Interviewer: A methionine follows two glutamines in a loop of our target, a peroxiredoxin from Tepidibacillus, and a nanobody is modelled against that site.

The target sequence: MANQVMRSTVTLKDGLKVEAESRGFKVIVDEPQQMGGSNLGMTPVELLLSALGSCLTITITMFSKAFHIDIKDLKVDVEGDFDPMGAMGNDPNARSGFTEIRVNIHISSDAPESRIHRLIEMAEQKCPVSDTLRHGVGINAKFELNTEIVSA

The starting nanobody: QVQLVESGGGLVQTGDSLRLSCAASGRTDSIFIMGWFRQAPGKERELVAAITVKGGETYYADFAKGRFTISRDNAKNMLYLRMSSLKPEDTAVYYCAAFAMIRKGGRRRPELYWGQGTQVTVSS

Predicted complex (target, then binder):
């Protein structure tokens, strides 16, 4: 069976604001004003952390149902170390991305702690976003140059 | 439009200190980041330090940390770079730079403005 292709289209709007769209769902992504944005949405790196947190939350929920574990409350906090100016330098040794990401999972359940721990370990391994970040992935870029791109 | 004029470059000796200045004029209300870049002969232009206009957050290239200090006088639209413990490898043309959000054709776009540069030469 061939891999499914997941798609997202991102369009530049006014200033640094962009609109990301997938399957008709739209998200505004922006930058804070000190970075030249209009502060109208999460930044790209915050969206990355949110994608990880969302994936873990959903995966934990799905695996809990498969194991008949009742989750009463679930919250996932995600943070990372990031230099917002890292992309501006010419230093090839300076990293522009996260150097560490930390996840704190808050879960309420009557299930034994050891069973919860196994659920969380399984979810971390099966979460597609976590797997992609832990192993890295090739990024192949190409471009098409036009004289002008006009968006509605 | 933004104009940037650097001053304060010159010939100094290893271990000396030097302060560069940059006067910004024109659409200075549109500037959101200012910085210093440098270009040594045969090398690409590289970031030295940057500062945000709002909040005054500073960022330094590794070679500048602990030796150089970027600062800004918001009221005067002046950008400074204090360089200490200068080394021969700091020899370069130093450029003031400003990122500004400029409206062109109904849309705001970031634009990068450069000064003409000031030569810093550090002798052994």
């Amino acid at each position: 069976m061939a891999n499914q292709v997941m798609r997202s289209t991102v369009t530049l709007k006014d200033g640094l604001k962009v609109e990301a769209e997938s399957r008709g769902f739209k998200v505004i992504v922006d930058e804070p004003q000190q970075m030249g944005g209009s502060n109208l949405g999460m930044t790209p790196v915050e969206l990355l952390l949110s994608a990880l947190g969302s994936c873990l939350t959903i995966t934990i929920t799905m695996f809990s149902k498969a194991f008949h574990i009742d989750i009463k409350d679930l919250k996932v906090d995600v943070e990372g170390d990031f230099d917002p100016m890292g992309a501006m330098g010419n230093d090839p040794n300076a990293r522009s991305g996260f150097t560490e990401i930390r996840v704190n999972i808050h879960i309420s359940s009557d299930a034994p702690e050891s069973r919860i721990h196994r659920l969380i370990e399984m979810a971390e391994q099966k979460c597609p976003v976590s797997d992609t970040l832990r192993h890295g992935v090739g990024i192949n870029a190409k471009f098409e140059l036009n004289t002008e791109i006009v968006s509605a | 439009q933004v104009q940037l004029v650097e001053s304060g470059g010159g010939l100094v000796q290893t271990g000396d200190s030097l302060r560069l200045s940059c006067a910004a004029s024109g659409r200075t209300d549109s500037i959101f980041i200012m910085g210093w870049f440098r270009q040594a002969p045969g090398k690409e232009r590289e970031l030295v330090a940057a500062i945000t206009v709002k909040g005054g957050e500073t960022y330094y290239a590794d070679f500048a940390k602990g030796r150089f200090t970027i600062s800004r006088d918001n009221a005067k639209n002046m950008l400074y770079l204090r360089m200490s413990s200068l080394k021969p490898e700091d020899t370069a043309v130093y450029y003031c730079a400003a990122f500004a959000m400029i409206r062109k054709g109904g849309r705001r776009r970031p634009e990068l403005y450069w000064g003409q540069g000031t030569q810093v030469t550090v002798s052994s």

How should I read the comparisons?

Designer: All structures and outcomes, whether gains, losses or ties, are computational predictions rather than measurements. Each variant is compared with the reference, the best design so far. Mutations are always in the nanobody, and numbering runs sequentially along each chain, without an antibody scheme.

Interviewer: What do I33N in CDR1 and E57N in CDR2 do?

Designer: The variant ranks worse. In the reference, I33 rests against target M35, while E57 only grazes target Q34. The variant has no reliable placement. A polar asparagine may be a poor partner for methionine, though either mutation could be responsible.

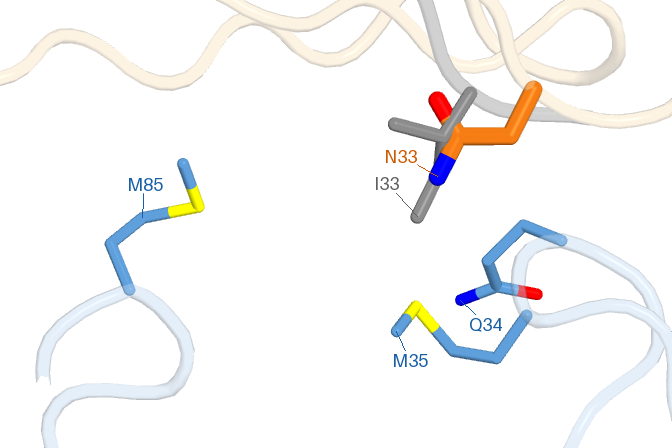
I33N near target Q34, M35 and M85, with the old side chain gray, the new one orange and target residues blue. Only one of the repeated predictions is pictured each time, with dashes for its possible hydrogen bonds; only those that persist from model to model count as bonds in the text.

Interviewer: And I33V with T52H in CDR2?

Designer: Predicted affinity falls sharply, and the binding position becomes uncertain. Valine shortens the side chain that meets target M35, while histidine adds bulk where T52 skims target Q34 and M35. Lost packing and crowding are both plausible.

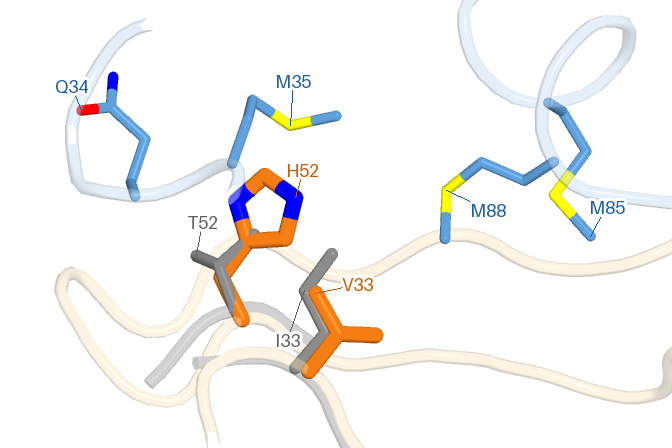
T52H and I33V beside target Q34, M35, M85 and M88.

Interviewer: What about K54L and Y59K, both in CDR2?

Designer: Computed binding goes up, and this becomes the reference. K54 hydrogen-bonds to target Q33 and lies against Q34; leucine gives up that bond but packs against both glutamines. K59 keeps the tyrosine's contact with target M85 and adds a salt bridge to target D83. Lysine suits that spot chemically, offering a hydrocarbon stem to the methionine and a positive tip to the aspartate. The gain belongs to the pair, however.

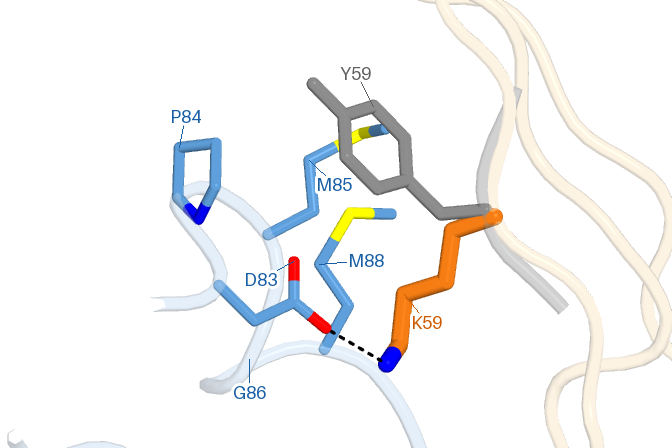
Y59K among target D83, P84, M85, G86 and M88.

Interviewer: How does G106L in CDR3 fare?

Designer: It is predicted to be tolerated, ranking about level, so the reference keeps its glycine. Either residue only brushes target D14, which suggests the added side chain finds little to grip. Neighbouring R107 gains a hydrogen bond to the backbone of target L12, without a clear benefit.

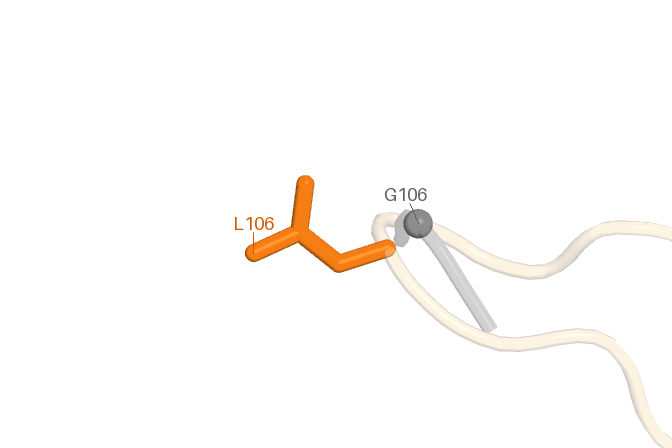
G106L, with no target residue close enough to be drawn.

Interviewer: Take A50Y in CDR2 with M101Y in CDR3.

Designer: That pair is predicted to be very damaging. In the reference, little A50 sits against target M88, and flexible M101 fits against target G15, L16 and G36. No dependable complex emerges with the tyrosines. Rigid rings may be too large for one or both spaces.

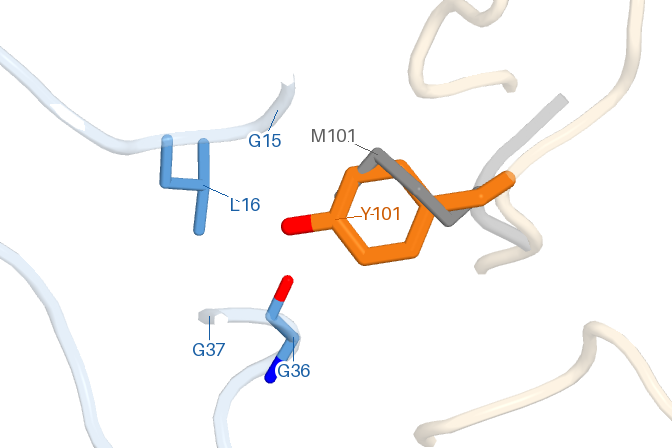
M101Y laid onto the reference pose, near target G15, L16, G36 and G37.

Interviewer: What happens with F99G and G106Y in CDR3?

Designer: The variant ranks far lower and cannot be placed with confidence. Beforehand, F99 leans on target M88 and G106 scarcely reaches target D14. Adding a glycine at one point and removing one at another could alter the loop's shape, but the contacts don't identify a cause.

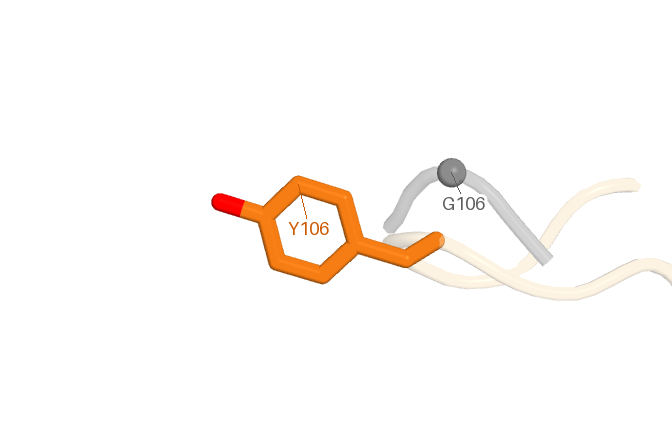
G106Y laid onto the reference pose, with no target residue near enough to show.

Interviewer: And R103H with P110T, in the same loop?

Designer: Computed binding goes down steeply, leaving no trustworthy pose. R103 has only a marginal contact with target D14, whereas P110 nestles against target L16. Proline offers a nonpolar ring and restrains the backbone, so threonine might cost both packing and shape. Losing the arginine could matter too.

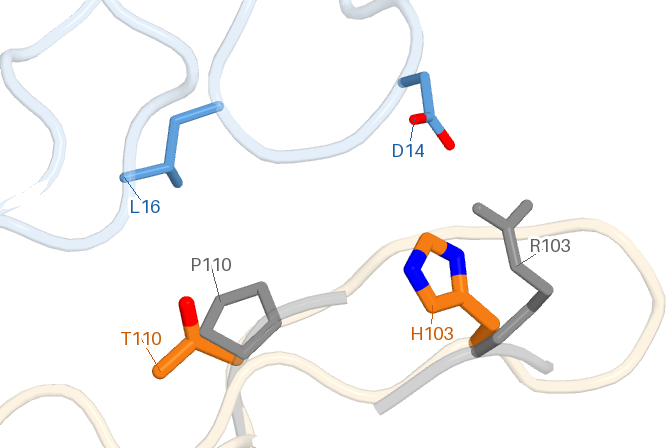
R103H and P110T laid onto the reference pose, beside target D14 and L16.

Interviewer: Back in CDR2, what about L54Q and K59M?

Designer: This ranks much worse, with no convincing docked arrangement. Methionine resembles lysine's stem and might still meet target M85, but it cannot form the salt bridge to target D83. Glutamine, meanwhile, replaces the leucine against target Q33 and Q34 with something polar. Their effects can't be separated.

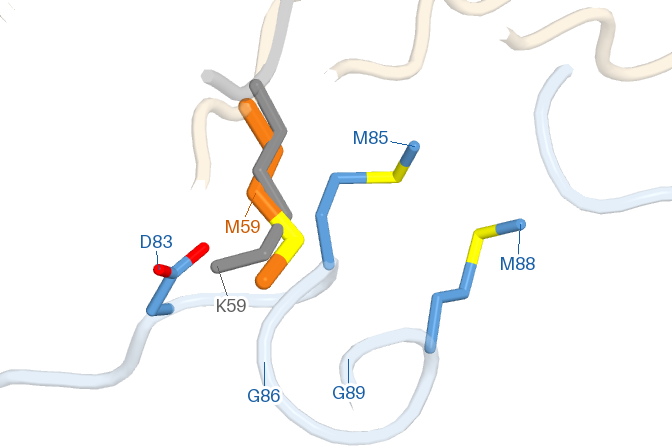
K59M near target D83, M85, G86, M88 and G89.

Interviewer: And L54V with K59G?

Designer: Predicted affinity falls. The shorter valine keeps target Q34 but no longer reaches Q33. Glycine loses the salt bridge to target D83 and hardly meets M85. Over in CDR3, M101 also loses its contact with target G36. Side-chain reach seems to matter at one or both CDR2 positions.

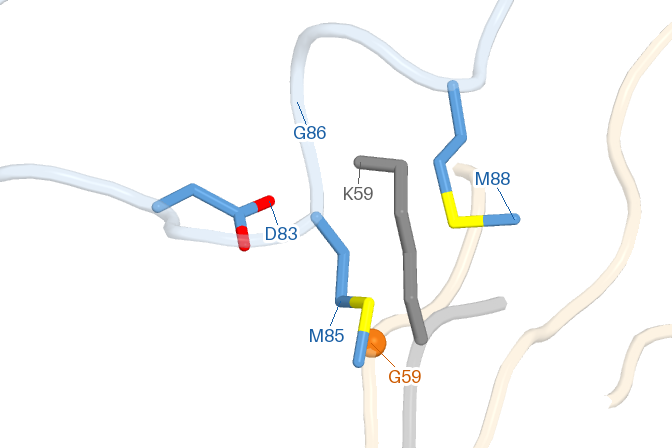
K59G alongside target D83, M85, G86 and M88.

Interviewer: What do R108L and R109I do in CDR3?

Designer: They are predicted to be severely damaging. In the reference, R108 forms a salt bridge with target D14, backbone hydrogen bonds with D14 and G15, and a hydrogen bond to target S38. R109 lies against target L12 and hydrogen-bonds to the backbone of K13. Leucine and isoleucine side chains offer neither charge nor hydrogen bonds, which may be why the variant finds no credible pose.

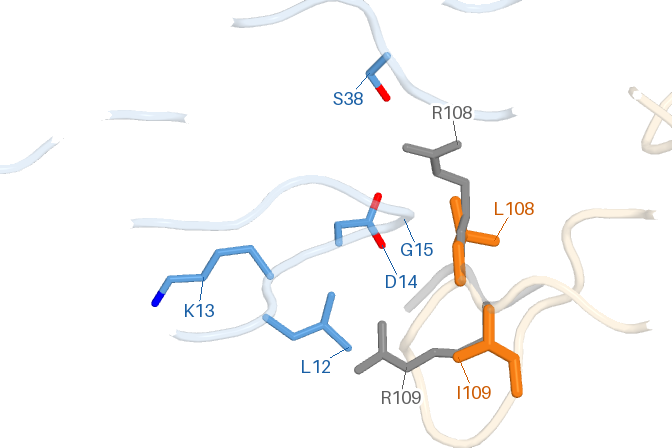
R108L and R109I laid onto the reference pose, by target L12, K13, D14, G15 and S38.

Interviewer: How about A50T in CDR2 with G106S in CDR3?

Designer: The variant ranks much lower, and its placement is unreliable. A50 touches target M88, while G106 is at the fringe near target D14. Since position 106 accepts leucine, I suspect the branched, polar threonine fits poorly against the methionine, but that is an inference.

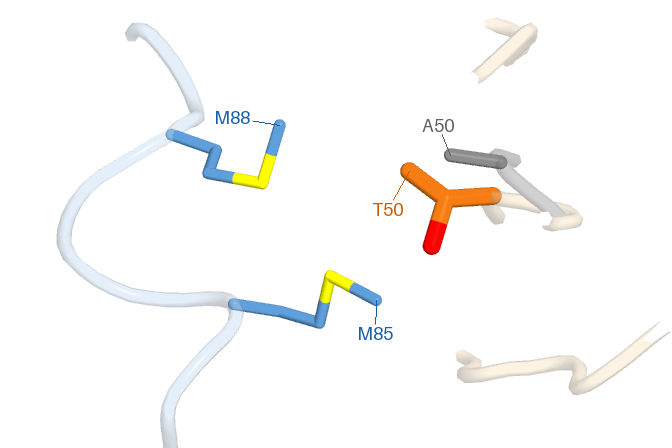
A50T next to target M85 and M88.

Interviewer: What does F99D do by itself in CDR3?

Designer: It is predicted to be advantageous and is carried into the reference. The phenylalanine packs against target M88, yet the aspartate makes no consistent contact with the target, so the contacts don't explain the gain. It does suggest that losing the ring is not, by itself, the trouble with the earlier F99G pair.

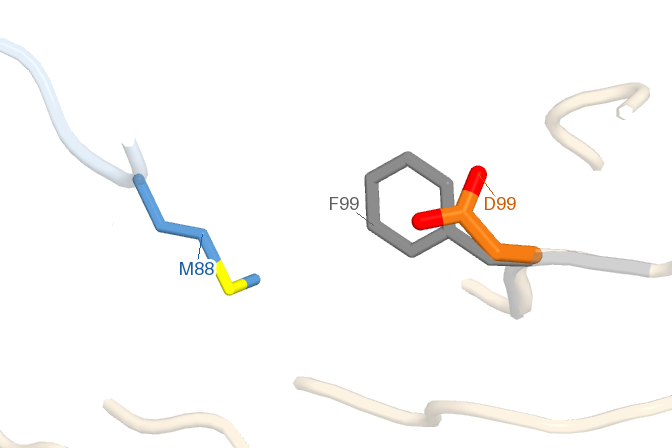
F99D near target M88.

Interviewer: And R109K with P110V?

Designer: Computed binding drops heavily, and no pose is well supported. Lysine keeps the charge but may not reproduce arginine's fit against target L12 or its hydrogen bond to the backbone of K13. Valine remains nonpolar, as suits target L16, but lacks proline's backbone restraint. Broad chemical similarity appears insufficient for at least one of them.

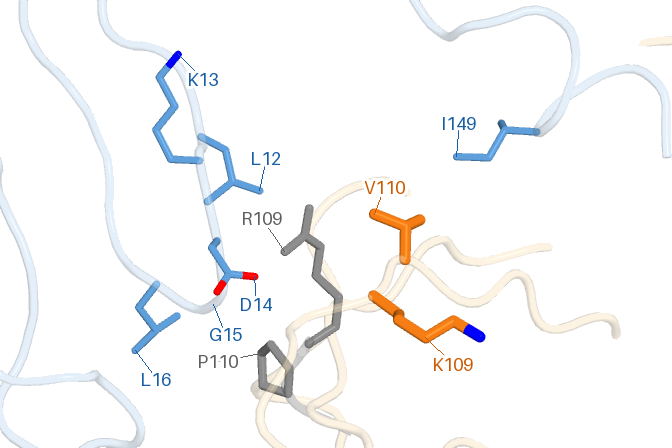
R109K and P110V with target L12, K13, D14, G15, L16 and I149.

Interviewer: What about F32D in CDR1 and R103N in CDR3?

Designer: Together they rank far worse, without a clear binding position. F32 covers target M35 and G36, an uncharged surface where aspartate would probably be uncomfortable. R103 only skirts target D14, but both variants that replace it fare badly, so I can't dismiss it.

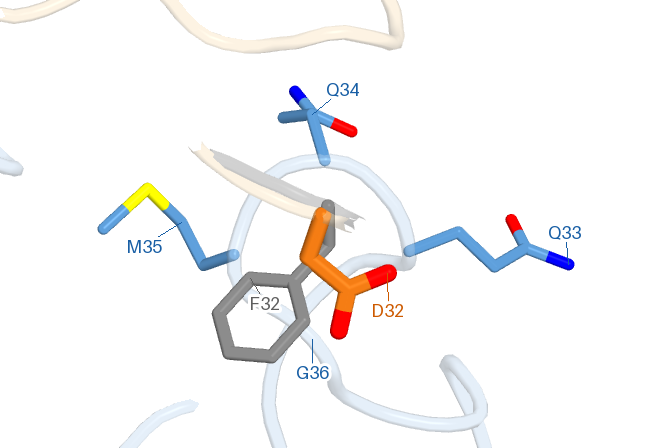
F32D laid onto the reference pose, near target Q33, Q34, M35 and G36.

Interviewer: How does I33Y fare alone in CDR1?

Designer: Predicted affinity falls a long way. In the current reference, I33 touches both target M35 and M88; tyrosine retains only M88. This single mutation shows that the position matters in the model. Alongside the asparagine and valine variants, it suggests that isoleucine's size and shape suit the space between the methionines.

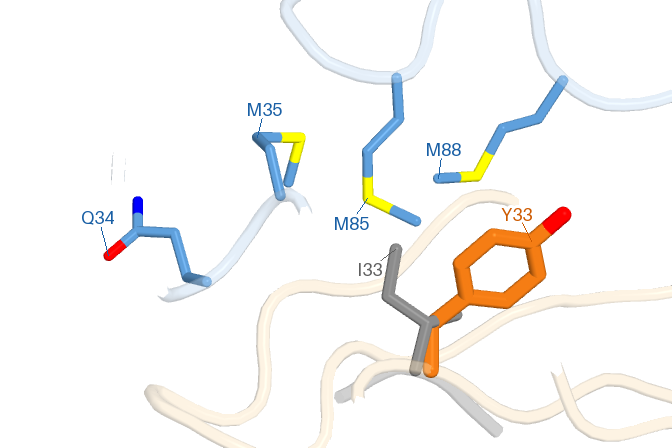
I33Y among target Q34, M35, M85 and M88.

Interviewer: And E57L in CDR2 with R107Y in CDR3?

Designer: The variant ranks higher and becomes the reference. E57 makes only glancing contact with target Q34, P84 and M85, whereas leucine settles against P84 and M85, both nonpolar. R107 barely reaches target L12 and D14, while tyrosine lies against K13 and D14. Nearby, T52 gains packing against target Q34, and L54 gains a backbone hydrogen bond to it. Turning loose contacts into snug ones probably helps, though neither mutation is isolated.

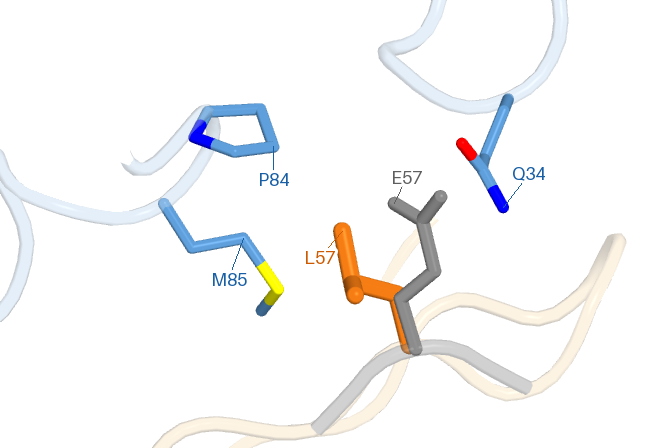
E57L beside target Q34, P84 and M85.

Interviewer: Which design comes out best overall?

Designer: That one, carrying K54L, E57L, Y59K, F99D and R107Y. It ranks far better than the start, with moderate confidence in its predicted interface.

Its sequence: QVQLVESGGGLVQTGDSLRLSCAASGRTDSIFIMGWFRQAPGKERELVAAITVLGGLTKYADFAKGRFTISRDNAKNMLYLRMSSLKPEDTAVYYCAADAMIRKGGYRRPELYWGQGTQVTVSS

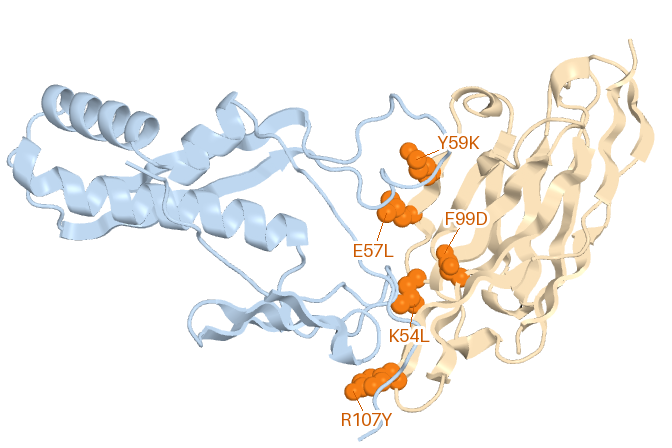
The whole final complex, with the target pale blue, the nanobody pale orange and side chains that differ from the start as orange spheres.

Interviewer: So what does this target want from a binder?

Designer: The predictions favor well-fitted nonpolar side chains around the target's methionines: F32 and I33 at M35, a small A50 and framework L47 at M88, and L57 at P84 and M85. They also favor L54 along target Q33 and Q34, and a long, positive K59 reaching target D83.

In CDR3, they favor R108 pairing with target D14, R109 bonding to the backbone of target K13, aromatic Y107 against those two residues, and M101 and P110 against target L16. Aspartate is preferred over phenylalanine at position 99, for reasons the contacts leave open.

They argue against tyrosine at position 33 and, less directly, against enlarging A50, putting charge at position 32, shortening the side chains at 54 and 59, or replacing the stretch from R108 to P110. Those last cautions come from paired mutations, so each individual position's share remains uncertain.